User: What surface does this antibody Fv cover on its target, a transcriptional regulator from Salinivibrio?

Target: MNNSLNADEMRAELAADAFVAYVRLLSLHSSDKAQAIKEIAGCTGKSEVTVRGWQKRGVQGRDNAVVMCQFAQLRGFYFGIHMLMPTEKVVARYIDIERARLGYAA

Starting binder: VH: EVQLVESGGGLVQPGGSLRLSCAASGFTLSKREIHWVRQAPGKGLEWVASIHKRIDRKSYADSVKGRFTISADTSKNTAYLQMNSLRAEDTAVYYCARTGVSGGWFIPGMDYWGQGTLVTVSS VL: DIQMTQSPSSLSASVGDRVTITCRASQSIDDDLAWYQQKPGKAPKLLIYSASSLQSGVPSRFSGSRSGTDFTLTISSLQPEDFATYYCQQEYDDSPILTFGQGTKVEIK

The predicted pose of the binder on its target:
Amino acid sequence: MNNSLNADEMRAELAADAFVAYVRLLSLHSSDKAQAIKEIAGCTGKSEVTVRGWQKRGVQGRDNAVVMCQFAQLRGFYFGIHMLMPTEKVVARYIDIERARLGYAA
Amino acid sequence: EVQLVESGGGLVQPGGSLRLSCAASGFTLSKREIHWVRQAPGKGLEWVASIHKRIDRKSYADSVKGRFTISADTSKNTAYLQMNSLRAEDTAVYYCARTGVSGGWFIPGMDYWGQGTLVTVSS
Amino acid sequence: DIQMTQSPSSLSASVGDRVTITCRASQSIDDDLAWYQQKPGKAPKLLIYSASSLQSGVPSRFSGSRSGTDFTLTISSLQPEDFATYYCQQEYDDSPILTFGQGTKVEIK
């Protein structure tokens, strides 16, 4: 039943969800989501095109994630590096949560 | 096991409507970008629509804008394609597919496809 | 819209030949290109993602490359089971539109 809950898929989902959450939070401290994307491009030195793509894939590159965490702090909200770039331990925890939510008995 | 199963195809007259379903199993559909791709008999692949629930985005090919609507029902783990004002050129096999993952990242590519459902629009 | 111009439309080759299929994007799409194989009556099968990465279970005789907006699928030594139609497809991160090339039919003598 639950053969598709694997670490790679969960990590991809968590990373993308985290970036979208980051944009949403930043947009509350700026005029809208488009401005939030522009600000992220500014602080990371990446194009707006690249940054918009992170909505599908999550933030690319640890250096970019570090800068984003620092930028969040300057703008008054918290994002940890492990949220933007999920570790194996974080991924394993969320797999267990998802199994429980689907009623899977281990 | 990841599966996508299309249904709802059939014969319809021009101007008619059909709703296609794409039932997903083995993954959470609302966590993935889902695509409808069609193939007219003897022709190539044509992208039709995508739904990306994470960013609240629905996208359509120009040839179907205003006539087709993509949607998803999270509780049924199913995506839909509502096709209205059907035309002869909409005759095709309709596939659903999902965006793939490799190395812990979403990739540009559709890693699983359904077997397709035939829609025939004929007067 | 990003257009994908695929060539040739068809080709005929012998077993063992090196086969090259190209797609050109009408603008930069980075590496956001996939290659698919489709056999008659079947759904497409992903061969290459991210321009050059081989999908799991795909034979190593398949490879992909990029030079600017030109993308190439290569079959290093054509096998009888490689009779199929091949499609490229862009999924550029910023584009809400996905586009397939028109396909290349590979026929084996």

Model: It covers two helical patches. One is largely acidic, with Asp8, Glu9, Glu13 and Asp17 around Ala12 and Ala16. The other runs from Val49 to the basic Arg52, Lys56 and Arg57. The heavy chain (HC) reaches both, and the light chain (LC) meets the second. Residues marked HC or LC are the binder's, the rest are the target's, and numbering is sequential along each chain. All structures and mutation effects here are computed, not measured.

User: What does HC W105F do?

Model: It is predicted to be harmful. HC Trp105, in CDR-H3, lies against Arg11, Arg57, Val59, Gln60 and Met85. With phenylalanine, the candidate has no reliable placement on the target, so the larger ring may help anchor this version of the loop.

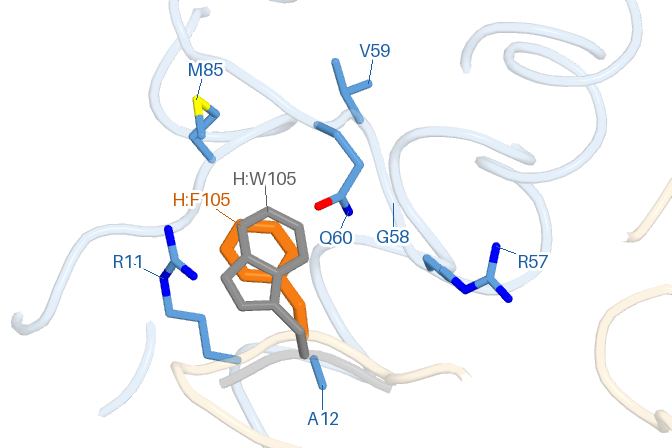
HC W105F near Arg11, Arg57, Val59, Gln60 and Met85, with the old side chain gray, the new one orange and target residues blue. Only one of the repeated predictions is pictured each time, with dashes for its possible hydrogen bonds; the description keeps to bonds found in a majority of the models.

User: And HC G104I, next door?

Model: This mutation is predicted to be very harmful. HC Gly104 hydrogen-bonds through its backbone to Arg11 and Ala12, and isoleucine leaves the binding mode uncertain. Such a close approach probably has no room for a branched side chain.

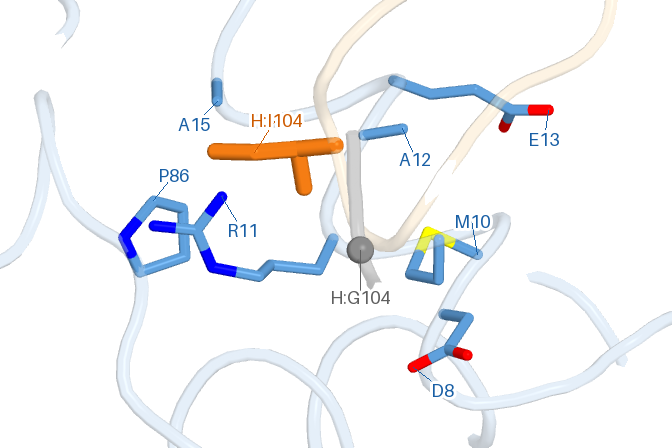
HC G104I laid onto the earlier design's pose, near Asp8, Arg11, Ala12 and Ala15.

User: What about HC H52W in CDR-H2?

Model: It is predicted to be harmless, though no improvement. Tryptophan rests on Lys56 just as histidine does. Elsewhere, LC Glu91 gains a salt bridge to Lys56, while HC Arg54 slips off Ala16 and Val20. The changes may cancel, and histidine stays.

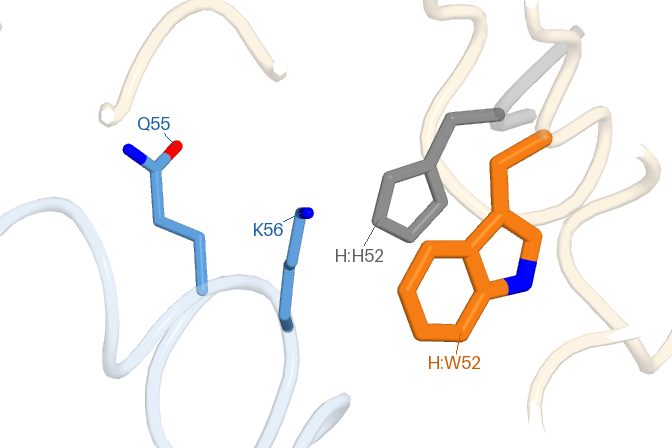
HC H52W beside Gln55 and Lys56.

User: How does HC G104N fare?

Model: Asparagine is predicted to be highly harmful. No dependable pose replaces the one in which glycine bonds to Arg11 and Ala12, so polarity does not seem to make a side chain acceptable here.

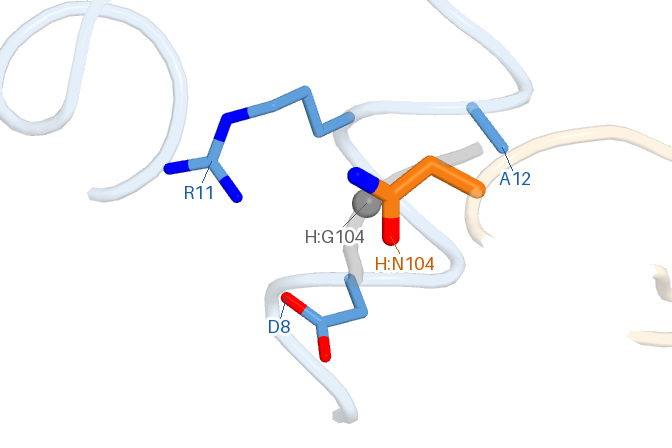
HC G104N beside Asp8, Arg11 and Ala12.

User: What happens with HC P108N?

Model: That is predicted to be helpful. The CDR-H3 proline has no consistent target contact, whereas asparagine hydrogen-bonds to Lys56. HC Phe106 and LC Glu91 also engage that lysine, although LC Tyr92 loosens from Val49. An amide oxygen suits lysine's charged tip, and removing proline may let the loop adjust. This candidate becomes the best design so far.

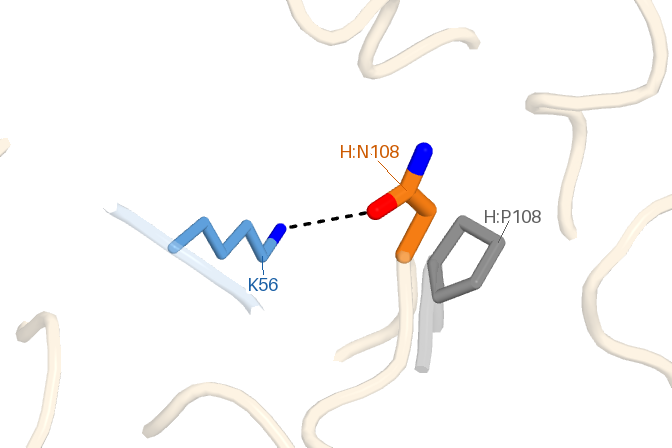
HC P108N beside Lys56.

User: With that in place, what does HC F106Y do?

Model: The added hydroxyl is predicted to be severely harmful. HC Phe106 bridges the patches, touching Ala12, Glu13, Ala16 and Lys56. Tyrosine keeps all of these and adds Arg57, while HC Arg54 loses Val20 and salt bridges shift around Glu13 and Asp17. The contacts hardly explain so large a setback, but burying a hydroxyl may be costly.

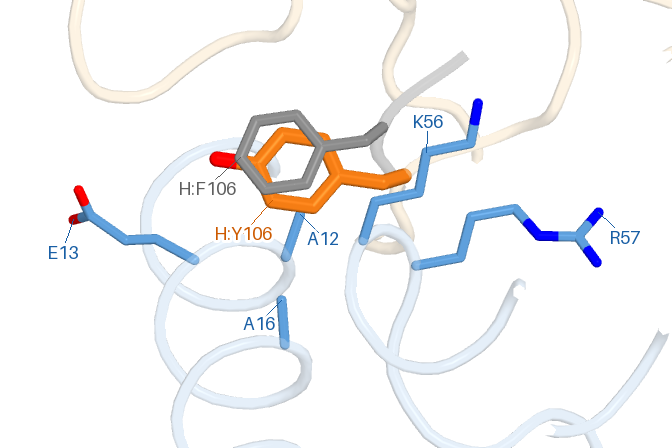
HC F106Y among Ala12, Glu13, Ala16, Lys56 and Arg57.

User: And LC Y92N in CDR-L3?

Model: It is predicted to be harmful. LC Tyr92 only grazes Val49, and asparagine holds no lasting contact. HC Lys31 and HC Arg32 also lose salt bridges to Asp17 and Glu13, so the ring may support the binder's overall seating.

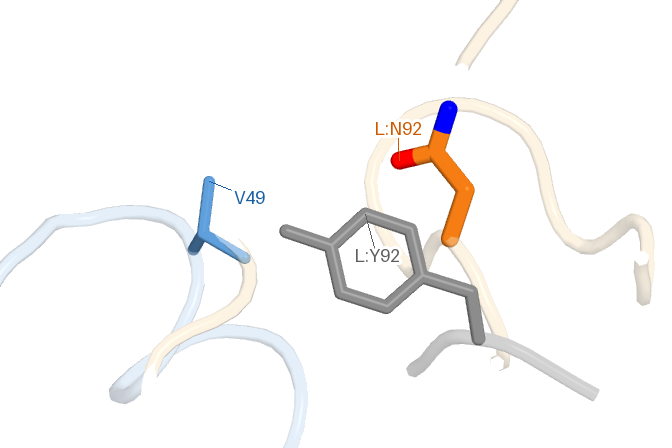
LC Y92N near Val49.

User: What about HC G104Y?

Model: Tyrosine there is predicted to be very harmful. Where glycine brings the backbone up to Arg11 and Ala12, the ring probably obstructs it, and the candidate cannot be placed with confidence.

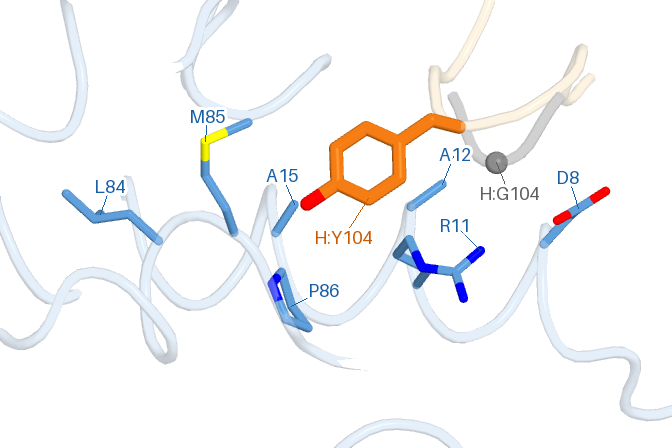
HC G104Y near Asp8, Arg11, Ala12, Ala15 and Met85.

User: And HC G104L?

Model: Leucine too is predicted to be strongly harmful, again with no trustworthy pose. Since aliphatic, polar and aromatic replacements all fare badly, the bonds to Arg11 and Ala12 likely depend on glycine's small size or unusual backbone freedom.

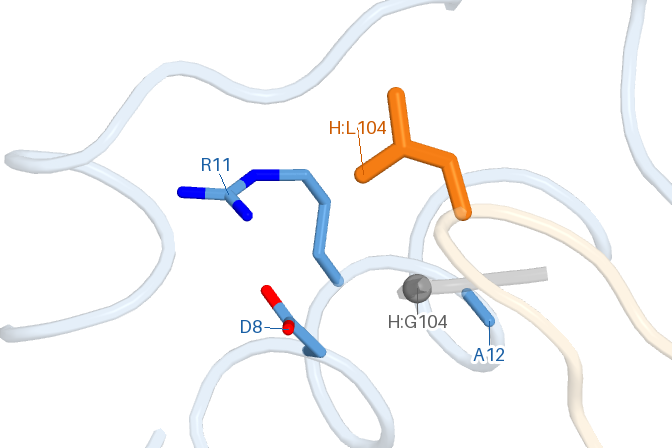
HC G104L beside Asp8, Arg11 and Ala12.

User: How does HC R54Y turn out?

Model: This mutation is predicted to be harmful. HC Arg54, in CDR-H2, lies along Ala16, Asp17 and Val20 and forms a salt bridge with Asp17. Tyrosine still touches Asp17 and Val20, but loses Ala16 and offers a neutral hydrogen bond in place of the charge pair. That is probably a poorer match for an acidic helix.

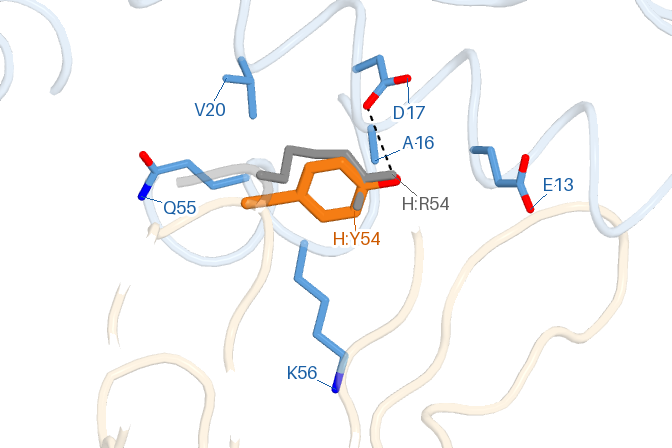
HC R54Y near Ala16, Asp17 and Val20.

User: What does LC Y92E do?

Model: Glutamate is predicted to be harmful. The light touch on Val49 disappears, and the same HC salt bridges go as with asparagine. Both results suggest a supporting role for the ring, though its faint target contact explains little.

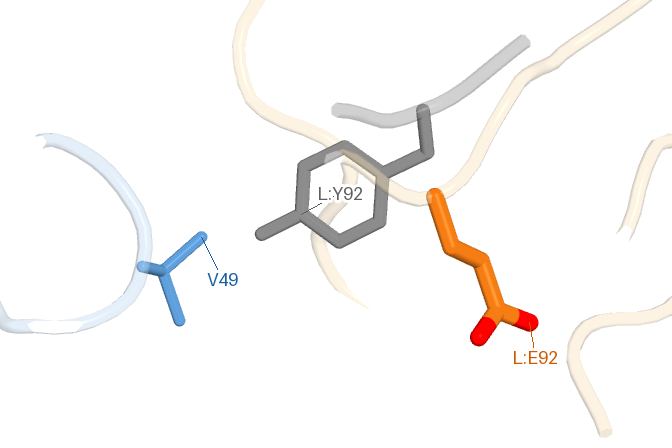
LC Y92E near Val49.

User: What about HC W105F now that HC Asn108 is present?

Model: Here it is predicted to be helpful. In this background the tryptophan's steady partners are just Arg11 and Gln60, and phenylalanine keeps both. HC Glu33 gains packing against Lys56, while HC Arg32 loses its salt bridge to Glu13. Only HC P108N separates this from the earlier attempt, so it may settle the loop enough for a smaller ring to suit. The best design so far now carries both mutations.

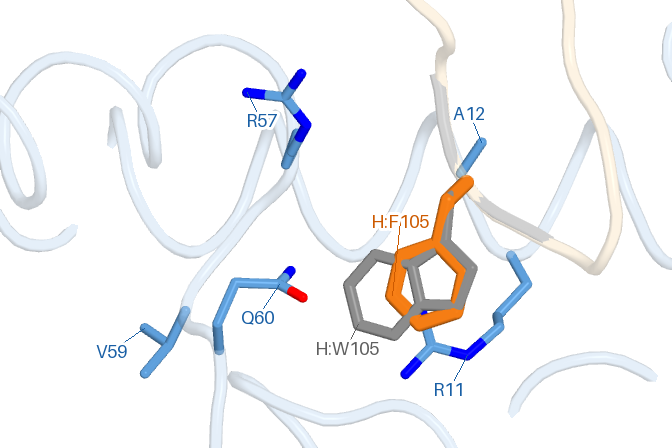
HC W105F near Arg11, Ala12, Arg57, Val59 and Gln60.

User: And HC I55E in CDR-H2?

Model: It is predicted to be markedly harmful. Isoleucine sits against Val20 and Gln55, while glutamate finds no stable partner, and neighboring HC His52 and HC Arg54 lose Lys56 and Val20, respectively. A charge probably suits this partly nonpolar spot poorly.

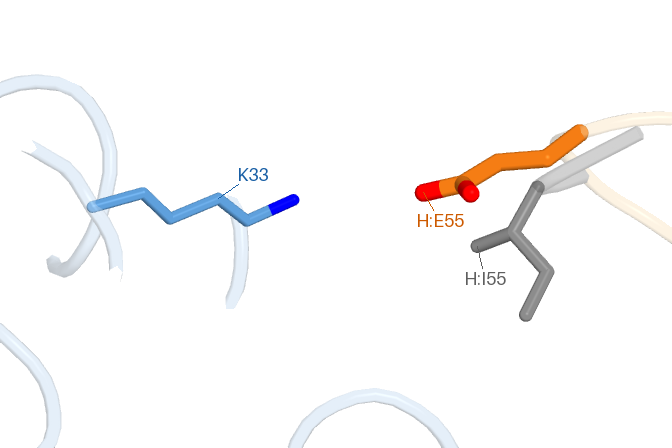
HC I55E near the target's Lys33, with the old binder laid onto the new pose.

User: What happens with HC V101A?

Model: Trimming this CDR-H3 residue is predicted to be very harmful. Valine covers Asp8, Glu9 and Ala12, but alanine reaches only Glu9. HC Gly104 and HC Phe105 both lose Arg11, and HC Asp111 comes near the like-charged Glu9. Valine seems to brace the loop against the helix.

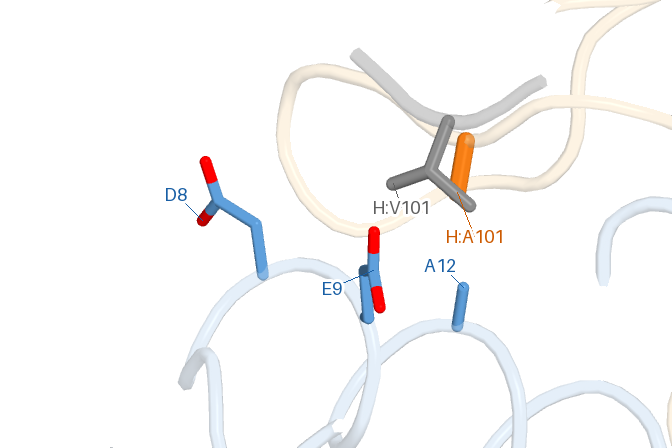
HC V101A beside Asp8, Glu9 and Ala12.

User: And LC D30R in CDR-L1?

Model: The charge reversal is predicted to be helpful. Aspartate has no persistent contact, whereas arginine hydrogen-bonds to Ser47 and Thr50 and lies against Val49. LC Tyr92 also settles onto Val49, and HC Arg32 onto Glu9. Arginine's reach and hydrogen-bond donors plausibly matter more than its charge, since its partners are neutral. This candidate becomes the best design so far.

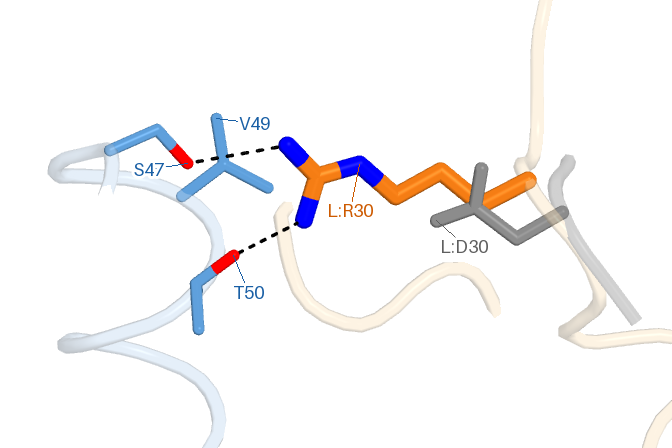
LC D30R beside Ser47, Val49 and Thr50.

User: Which design is best overall?

Model: The one combining HC P108N, HC W105F and LC D30R. It is predicted to be far better than the start, with a confidently modelled interface.

Final binder: VH: EVQLVESGGGLVQPGGSLRLSCAASGFTLSKREIHWVRQAPGKGLEWVASIHKRIDRKSYADSVKGRFTISADTSKNTAYLQMNSLRAEDTAVYYCARTGVSGGFFINGMDYWGQGTLVTVSS VL: DIQMTQSPSSLSASVGDRVTITCRASQSIRDDLAWYQQKPGKAPKLLIYSASSLQSGVPSRFSGSRSGTDFTLTISSLQPEDFATYYCQQEYDDSPILTFGQGTKVEIK

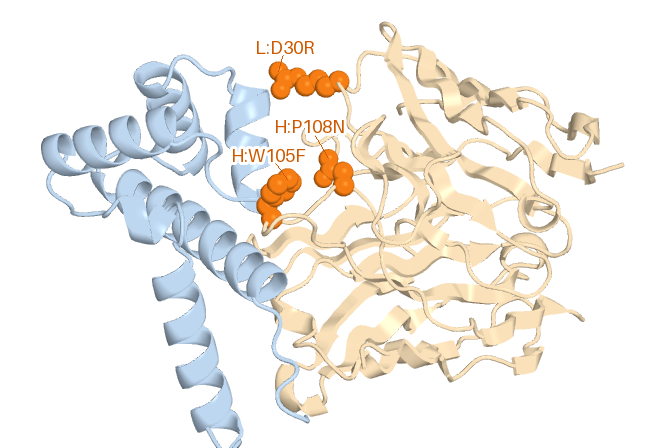
The whole final complex, with the target pale blue, the binder pale orange and side chains that differ from the start as orange spheres.

User: So what does this target want from a binder?

Model: On the acidic helix, the predictions favor close CDR-H3 packing: glycine at HC 104, valine's bulk at HC 101, and phenylalanine at HC 106 over Ala12 and Ala16. Positive charges flank them, with HC Arg54 and HC Lys31 pairing with Asp17, and HC Arg32 and HC Arg98 with Glu9. Of those four, only HC Arg54 is tested by mutation.

On the basic patch, they favor hydrogen-bonding asparagine at HC 108, alongside acidic partners, themselves untested: HC Glu33 and LC Glu91 for Lys56, LC Asp93 for Arg57, and LC Asp94 for Arg52. Around Val49, they favor a long hydrogen-bond donor at LC 30 and tyrosine at LC 92. HC 55 does better with nonpolar isoleucine, and HC 105 prefers phenylalanine to tryptophan only once HC Asn108 is present.

They disfavor replacing HC Gly104, shrinking HC Val101, adding a hydroxyl to HC Phe106, putting an acid at HC 55, and trading HC Arg54 for tyrosine or LC Tyr92 for a smaller polar residue.